Designing a minibinder against a Fusobacterium EIIA protein

How can a small protein cover a site that mixes greasy helical surface with exposed charges and loops? It must bury the nonpolar side chains without leaving charged or hydrogen-bonding groups short of partners. That is the problem posed by the ascorbate-specific PTS system EIIA component from Fusobacterium. All structures and binding outcomes here are computed, not measured.

Target sequence: MLEKDIRSKVNIIDSIENWEKAIKLAAKPLLLDNSVTENYVRAMVNNVRKFGAYIVINDTIALAHSRPEDGVMRNCLSLLKINEGVVFDENLGDKVYLIFVLGAVSNRSHIDILLKLMEIIDNHDMVQRLIDATSIATLIEILQEVI

Starting binder, 75 residues: MYSAIIFFKTKEGDLLIYIYKAKSDDLEEAKKEVKEFVKKKRPKDFDYVMLVFRKEKDGKFYEVETIDFKPEDLV

Predicted structure:
Amino acid sequence: MLEKDIRSKVNIIDSIENWEKAIKLAAKPLLLDNSVTENYVRAMVNNVRKFGAYIVINDTIALAHSRPEDGVMRNCLSLLKINEGVVFDENLGDKVYLIFVLGAVSNRSHIDILLKLMEIIDNHDMVQRLIDATSIATLIEILQEVI
Amino acid sequence: MYSAIIFFKTKEGDLLIYIYKAKSDDLEEAKKEVKEFVKKKRPKDFDYVMLVFRKEKDGKFYEVETIDFKPEDLV
């Protein structure tokens, strides 16, 4: 849940150089409030290097995560919207526009957060509204319809 | 509609999470779809996988069933 300082956890940028920088930027609010550690951010990047773009779901959304022991201090979620998108798998060429960073302290917490996120991810209209949003305030309003 | 949250744990302790939306409205057919997806996506060294099935009703998602298994269960 993003209830506390939601504006610092939701960000928009126009473009970014590559997927690694995108994950790091998406995670930055969670680093700044100590929800996750530097090791957690490194682990998320390393997972994509090791296992490929497994975090890309529905072609336009990535869900960056790692195991709790890599450095989750509390359950947390951030969203980075990239207006021009970023490519995670150059062979597919599909652009990711929405990067969620998920930190969960347990498997049950992962399930609980993901159950809520799937109400957004599986809703084509909501995903399109997120992609089309031009302000952080609009992104927050859409997310708050579910979360 | 059914969907699954898929948690892979590797022997090295890595955690990979996938989400799969089933095409079938029948739970047993959705389980078959998800198991085939798991066979295609599994890490080479996975130690175990947990599947958390959920159903959509009136725009809300409800947890329905959790299944877990080891590589030897995937015949």
């Amino acid at each position: 849940m993003l209830e506390k300082d939601i504006r610092s956890k939701v960000n928009i940028i126009d473009s970014i150089e590559n997927w690694e920088k995108a994950i790091k930027l998406a995670a930055k609010p969670l680093l700044l409030d100590n929800s996750v550690t530097e090791n957690y951010v490194r682990a998320m990047v390393n997972n994509v290097r090791k296992f490929g773009a497994y975090i890309v779901i529905n072609d336009t959304i990535a869900l960056a995560h790692s195991r709790p022991e890599d450095g989750v201090m509390r359950n947390c979620l951030s969203l980075l919207k990239i207006n021009e998108g970023v490519v995670f798998d150059e062979n597919l060429g599909d652009k990711v526009y929405l990067i969620f960073v998920l930190g969960a302290v347990s498997n049950r917490s992962h399930i609980d957060i993901l159950l809520k996120l799937m109400e957004i991810i599986d809703n084509h209209d909501m995903v399109q509204r997120l992609i089309d949003a031009t302000s952080i305030a609009t992104l927050i309003e859409i997310l708050q319809e579910v979360i | 509609m059914y969907s699954a949250i898929i948690f892979f744990k590797t022997k090295e302790g890595d955690l990979l999470i996938y989400i799969y939306k089933a095409k079938s409205d029948d739970l047993e057919e959705a389980k078959k779809e998800v198991k085939e997806f798991v066979k295609k996506k599994r890490p080479k060294d996975f130690d175990y996988v947990m599947l958390v099935f959920r159903k959509e009703k009136d725009g809300k998602f409800y947890e329905v069933e959790t299944i877990d298994f080891k590589p030897e269960d995937l015949v």

The binder meets the target mainly through four strands. Each step changes the template, meaning the best design so far, and is compared with it.

Step 1. In the binder, loop residue E12 forms a salt bridge with target K50 and a backbone hydrogen bond to target R67, while L15 on strand 2 rests against R67. Is E12Q+L15E expected to keep, gain or lose binding?

Prediction: Likely to lose binding, so the template stays. No reliable bound arrangement emerges. Losing either the charge pair or the leucine's nonpolar contact could be responsible.

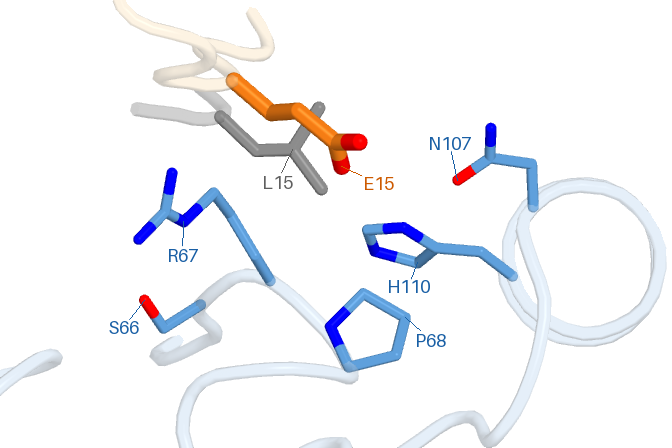
L15E near target S66, R67 and H110, with the old side chain gray, the new one orange and target residues blue. In every panel, a dashed line is a polar contact in that particular model; a bond that most other predictions lack is treated as absent in the text.

Step 2. Binder I5, on strand 1, touches target L114 and L115. What does I5F do to binding?

Prediction: It strengthens binding in the model, and F5 enters the template. The ring keeps both leucines and reaches target M118, probably covering this nonpolar helix face more fully. Binder K21 also gains a salt bridge with target D122, and binder M50 meets target N107.

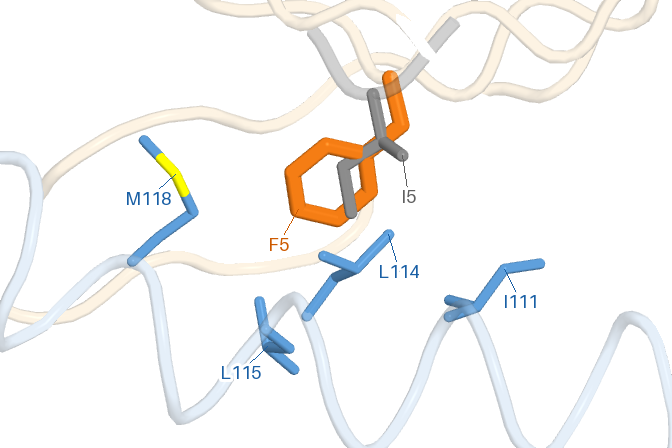
I5F beside target I111, L114, L115 and M118.

Step 3. Binder F5 now lies against target L114, L115 and M118, while K60 on strand 4 only grazes target E119. Would F5Y+K60F help or hurt the interaction?

Prediction: Hurt, and badly. The variant cannot be placed with confidence and is dropped. Tyrosine may bury a hydroxyl without a partner, though K60F could also be at fault.

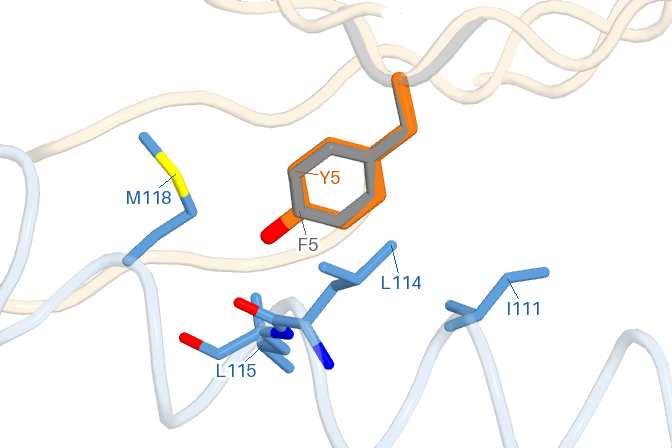
F5Y laid onto the earlier design's pose, by target L114, L115 and M118.

Step 4. Binder E63, on strand 4, makes a salt bridge with target R108. Does E63A make this a weaker binder?

Prediction: Yes, weaker as modelled, so E63 stays. Alanine holds no lasting target contact, and binder F61 loses touch with target M118. The charge pair probably helps secure this strand.

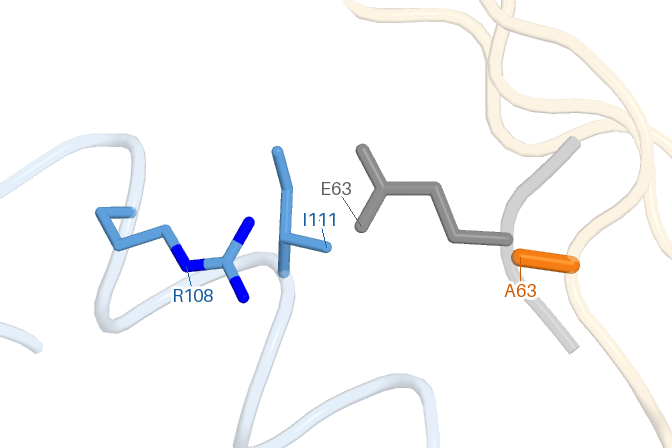
E63A near target R108 and I111.

Step 5. Binder Y48, on strand 3, has no persistent contact with the target. Is Y48F likely to harm binding?

Prediction: Yes, likely harmful, and Y48 is retained. Phenylalanine makes no persistent contact either, so the contacts do not explain the loss.

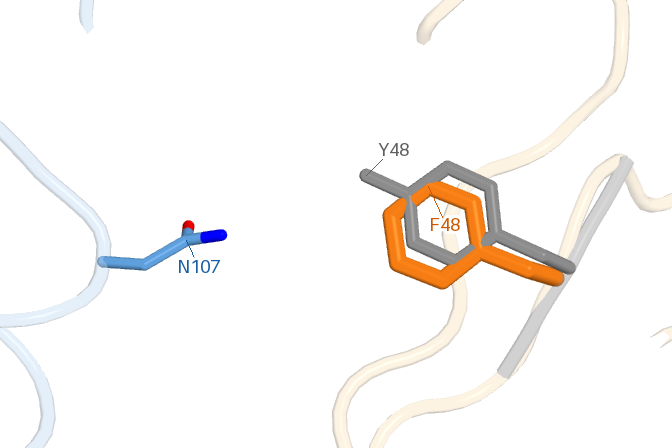
Y48F near target N107.

Step 6. Binder M50, on strand 3, touches target N107, while Y62 on strand 4 has no regular target partner. Would swapping the template for M50T+Y62F improve our hit?

Prediction: No, it looks like a lateral change, and the template stands. Neither new residue engages the target steadily, while binder F5 picks up target I111. The N107 contact appears dispensable in this combination.

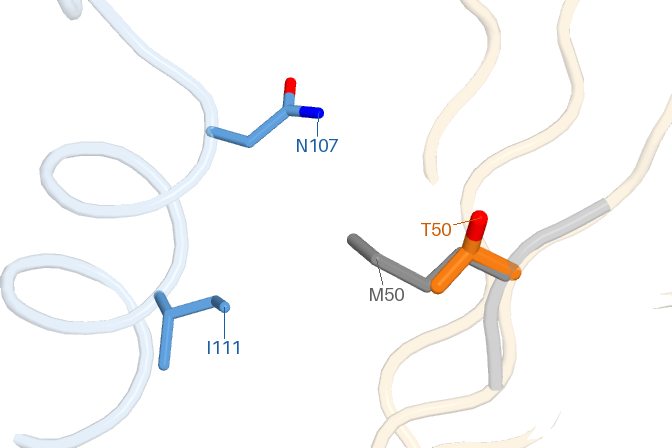
M50T near target N107 and I111.

Step 7. Binder L16, on strand 2, sits against the rings of target F51 and Y54. Should we expect L16K to keep, gain or lose binding?

Prediction: Likely to lose a great deal, so L16 remains. The model finds no convincing complex. The aromatic patch probably needs a nonpolar partner, and burying a lysine charge there would be costly.

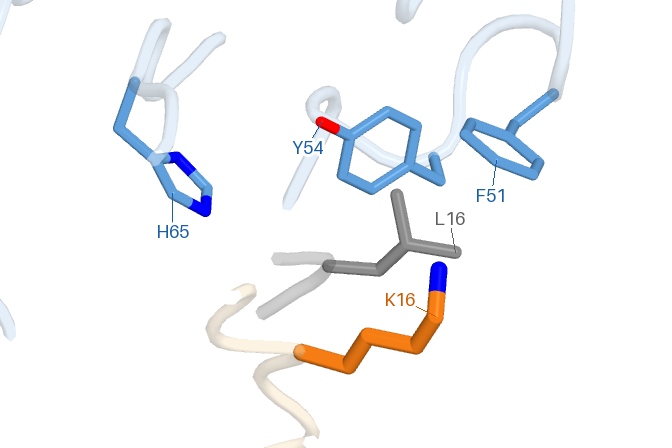
L16K facing target F51, Y54 and H65.

Step 8. Binder I17, on strand 2, makes a backbone hydrogen bond to target H65 and touches H65, H110 and L114. Binder F61, on strand 4, touches target M118 and D122. What does I17F+F61Y do to binding?

Prediction: It sharply weakens computed binding and is set aside. The binder shifts. F17 loses the hydrogen bond and H110 while reaching target I57, L63 and M118, and Y61 keeps only D122. Binder F5 leaves target L114, and binder F7 trades H110 and I111 for L115. The ring at 17 may be too bulky for the original fit, though its effect is not isolated.

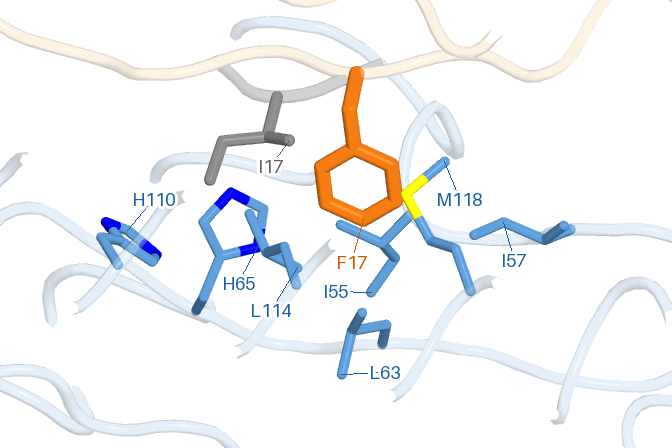
I17F among target I57, L63, H65, H110, L114 and M118.

Step 9. Binder K21, on strand 2, lies against target D122 and forms a salt bridge with it. Would K21N help or hurt?

Prediction: Hurt, by the model's estimate, so K21 stays. The shorter, neutral asparagine loses hold of the target, and binder F61 parts from target M118. Binder R54 pairs with D122 instead, apparently without making up the loss.

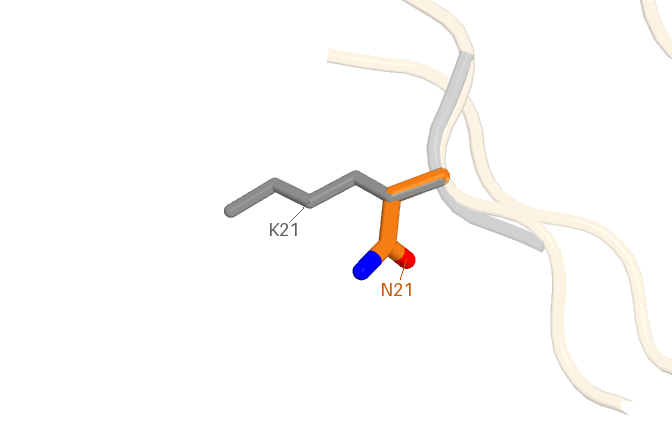
K21N, with the old binder laid onto the new pose and no target residue close enough to draw.

Step 10. Binder F5 covers target L114, L115 and M118, and Y18 on strand 2 touches target Y54. Does F5I+Y18F make this a weaker binder?

Prediction: Yes, it is expected to be weaker and is not kept. F18 still meets Y54, but I5 touches only L114, and binder K21 loses its salt bridge to D122. Undoing step 2 is the likelier cause, although Y18F may contribute.

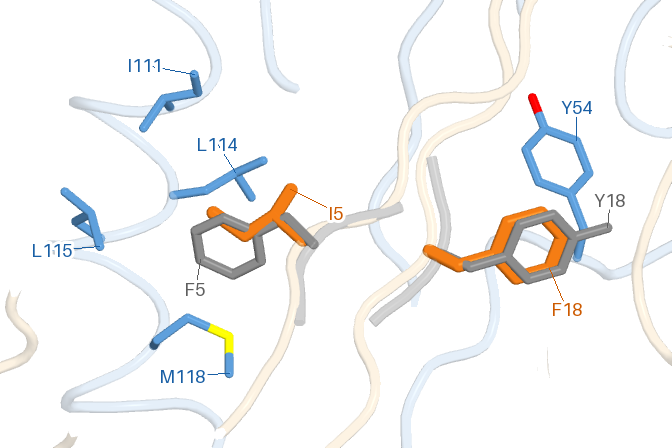
F5I+Y18F with target Y54, L114, L115 and M118.

Step 11. Binder L15 rests against target R67. Is L15E, on its own, likely to be harmful?

Prediction: Yes, likely very harmful, so the template holds. No trustworthy complex forms, even though glutamate might seem a natural partner for arginine. Leucine probably fits against the nonpolar stem of R67, a job that a carboxylate does poorly. This change alone could account for step 1.

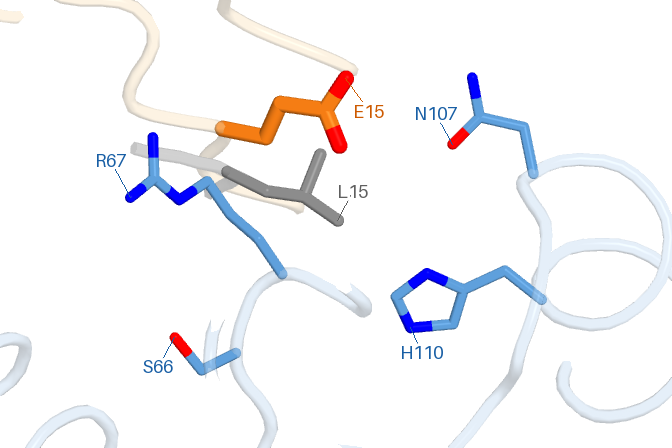
L15E near target S66, R67, N107 and H110.

Step 12. Binder L15 contacts target R67, whereas Y48 has no steady target partner. Would swapping the template for L15G+Y48N improve our hit?

Prediction: No, a major setback is expected, and the template stays. The binder's placement becomes uncertain. Glycine removes the side chain facing R67 and may loosen the strand, but position 48 was sensitive in step 5, so either change could matter.

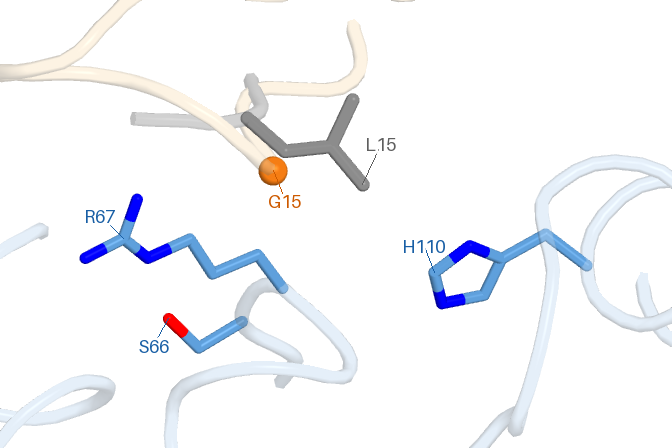
L15G near target S66, R67 and H110.

Step 13. Binder E63 pairs with target R108. Is E63G expected to keep, gain or lose binding?

Prediction: Likely to lose binding, so E63 is kept. Like alanine, glycine makes no lasting target contact, which again points to the missing salt bridge.

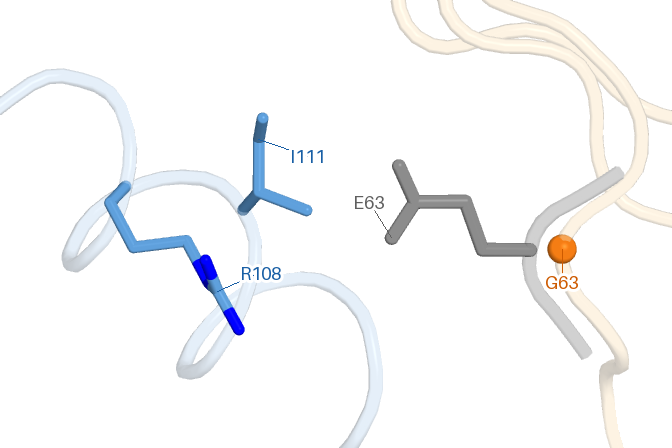
E63G near target R108 and I111.

Step 14. Binder R54, on strand 3, touches target L115, and binder F61 touches target M118 and D122. What does R54K+F61L do to binding?

Prediction: It weakens modelled binding and is discarded. K54 keeps L115 and adds M118, while L61 keeps M118 but trades D122 for E119. The smaller leucine may cover the helix less well, but the two changes cannot be separated.

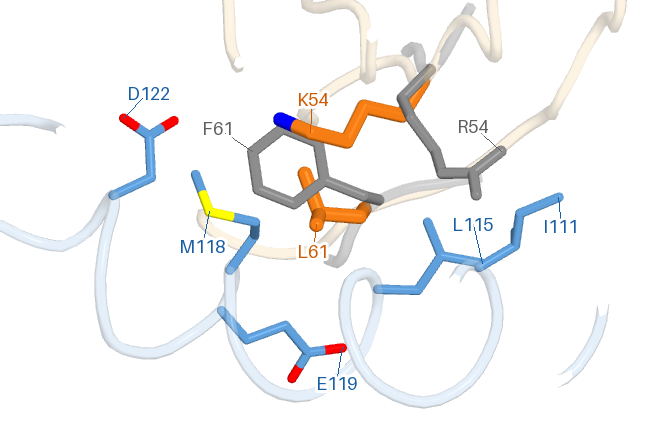
R54K+F61L along target L115, M118, E119 and D122.

Step 15. Binder K9, on strand 1, forms a salt bridge with target E69. Would K9P help or hurt?

Prediction: Hurt severely, with no dependable bound model, so K9 stays. Proline removes the charge and also a backbone hydrogen-bond donor, which may distort the strand.

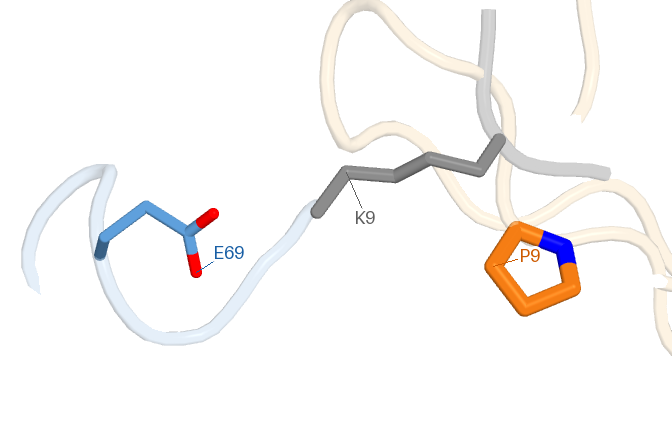
K9P near target E69.

Step 16. Binder L15 lies against target R67. Does L15M make this a weaker binder?

Prediction: Yes, much weaker in the model, and L15 is retained. The binder moves, with M15 leaving R67 and forming a backbone hydrogen bond to target H65. Binder F5 trades target L114 for D122, and binder F7 trades H110 and I111 for L115. Since glutamate also fares badly, leucine's branched shape seems to matter along with its nonpolar character.

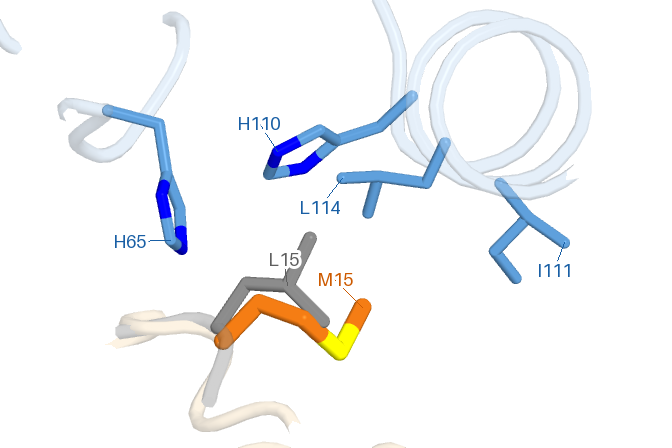
L15M, with the old binder laid onto the new pose, near target H65, H110, I111 and L114.

Step 17. Binder I17 hydrogen-bonds to target H65 through the backbone and nestles among H65, H110 and L114. Is I17K likely to be harmful?

Prediction: Yes, likely very harmful, so I17 stays. The model settles on no credible arrangement. A long, charged side chain probably suits neither the size nor the chemistry of this spot.

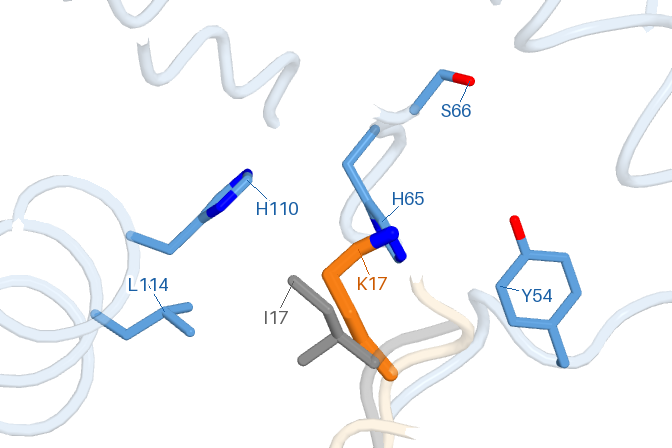
I17K laid onto the earlier design's pose, near target H65, H110 and L114.

Step 18. Binder M1, in a loop, has no stable target contact, and binder R54 touches target L115. Would swapping the template for M1G+R54V improve our hit?

Prediction: Yes, a large improvement is expected, and both changes enter the template. G1 stays clear of the target and V54 keeps L115. Binder P43 gains target F51, while binder K60 comes near the like charge of target K116. Compact, strand-favoring valine may suit a leucine neighbor better than charged arginine or lysine, but neither change is tested alone.

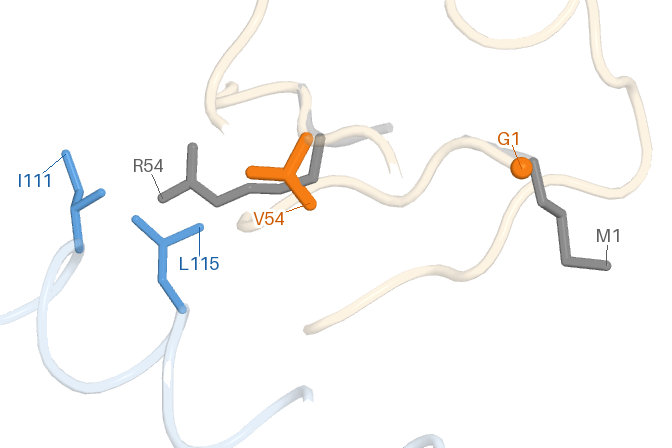
M1G+R54V, with target I111 and L115.

The best design overall carries M1G+I5F+R54V. It has a confidently modelled interface and is predicted to bind far better than the start.

Final binder: GYSAFIFFKTKEGDLLIYIYKAKSDDLEEAKKEVKEFVKKKRPKDFDYVMLVFVKEKDGKFYEVETIDFKPEDLV

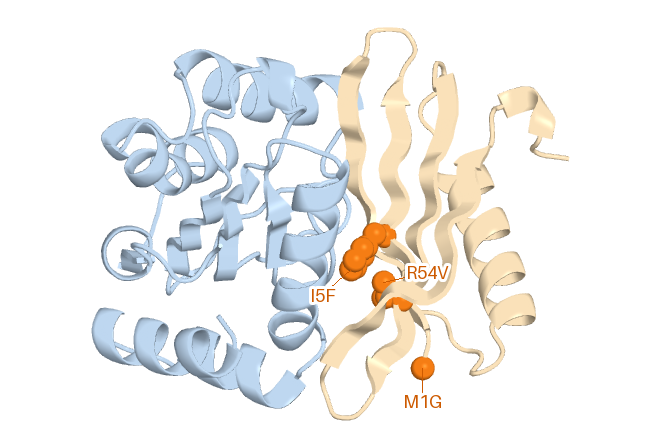
The whole final complex, with the target pale blue, the binder pale orange and side chains that differ from the start as orange spheres.

What does this target want from a binder? The predictions favor nonpolar cover for the target helix bearing I111, L114, L115 and M118, supplied by binder F5, F7, I19, V52, V54 and F61. The clearest evidence is for phenylalanine at 5, while valine at 54 is supported only together with G1. On binder strand 2, they favor leucine at 15 against target R67, leucine at 16 against F51 and Y54, and isoleucine at 17, with its backbone bond to H65.

Around this core, the predictions favor charge pairs, notably binder K21 with target D122 and binder E63 with target R108. Binder E12 and D14 also pair with target K50, though neither is tested alone. They disfavor charges at binder positions 15 to 17, methionine at 15, proline at 9 and, less certainly, a bulky ring at 17. Even binder Y48, with no steady target contact, is predicted to be worth keeping.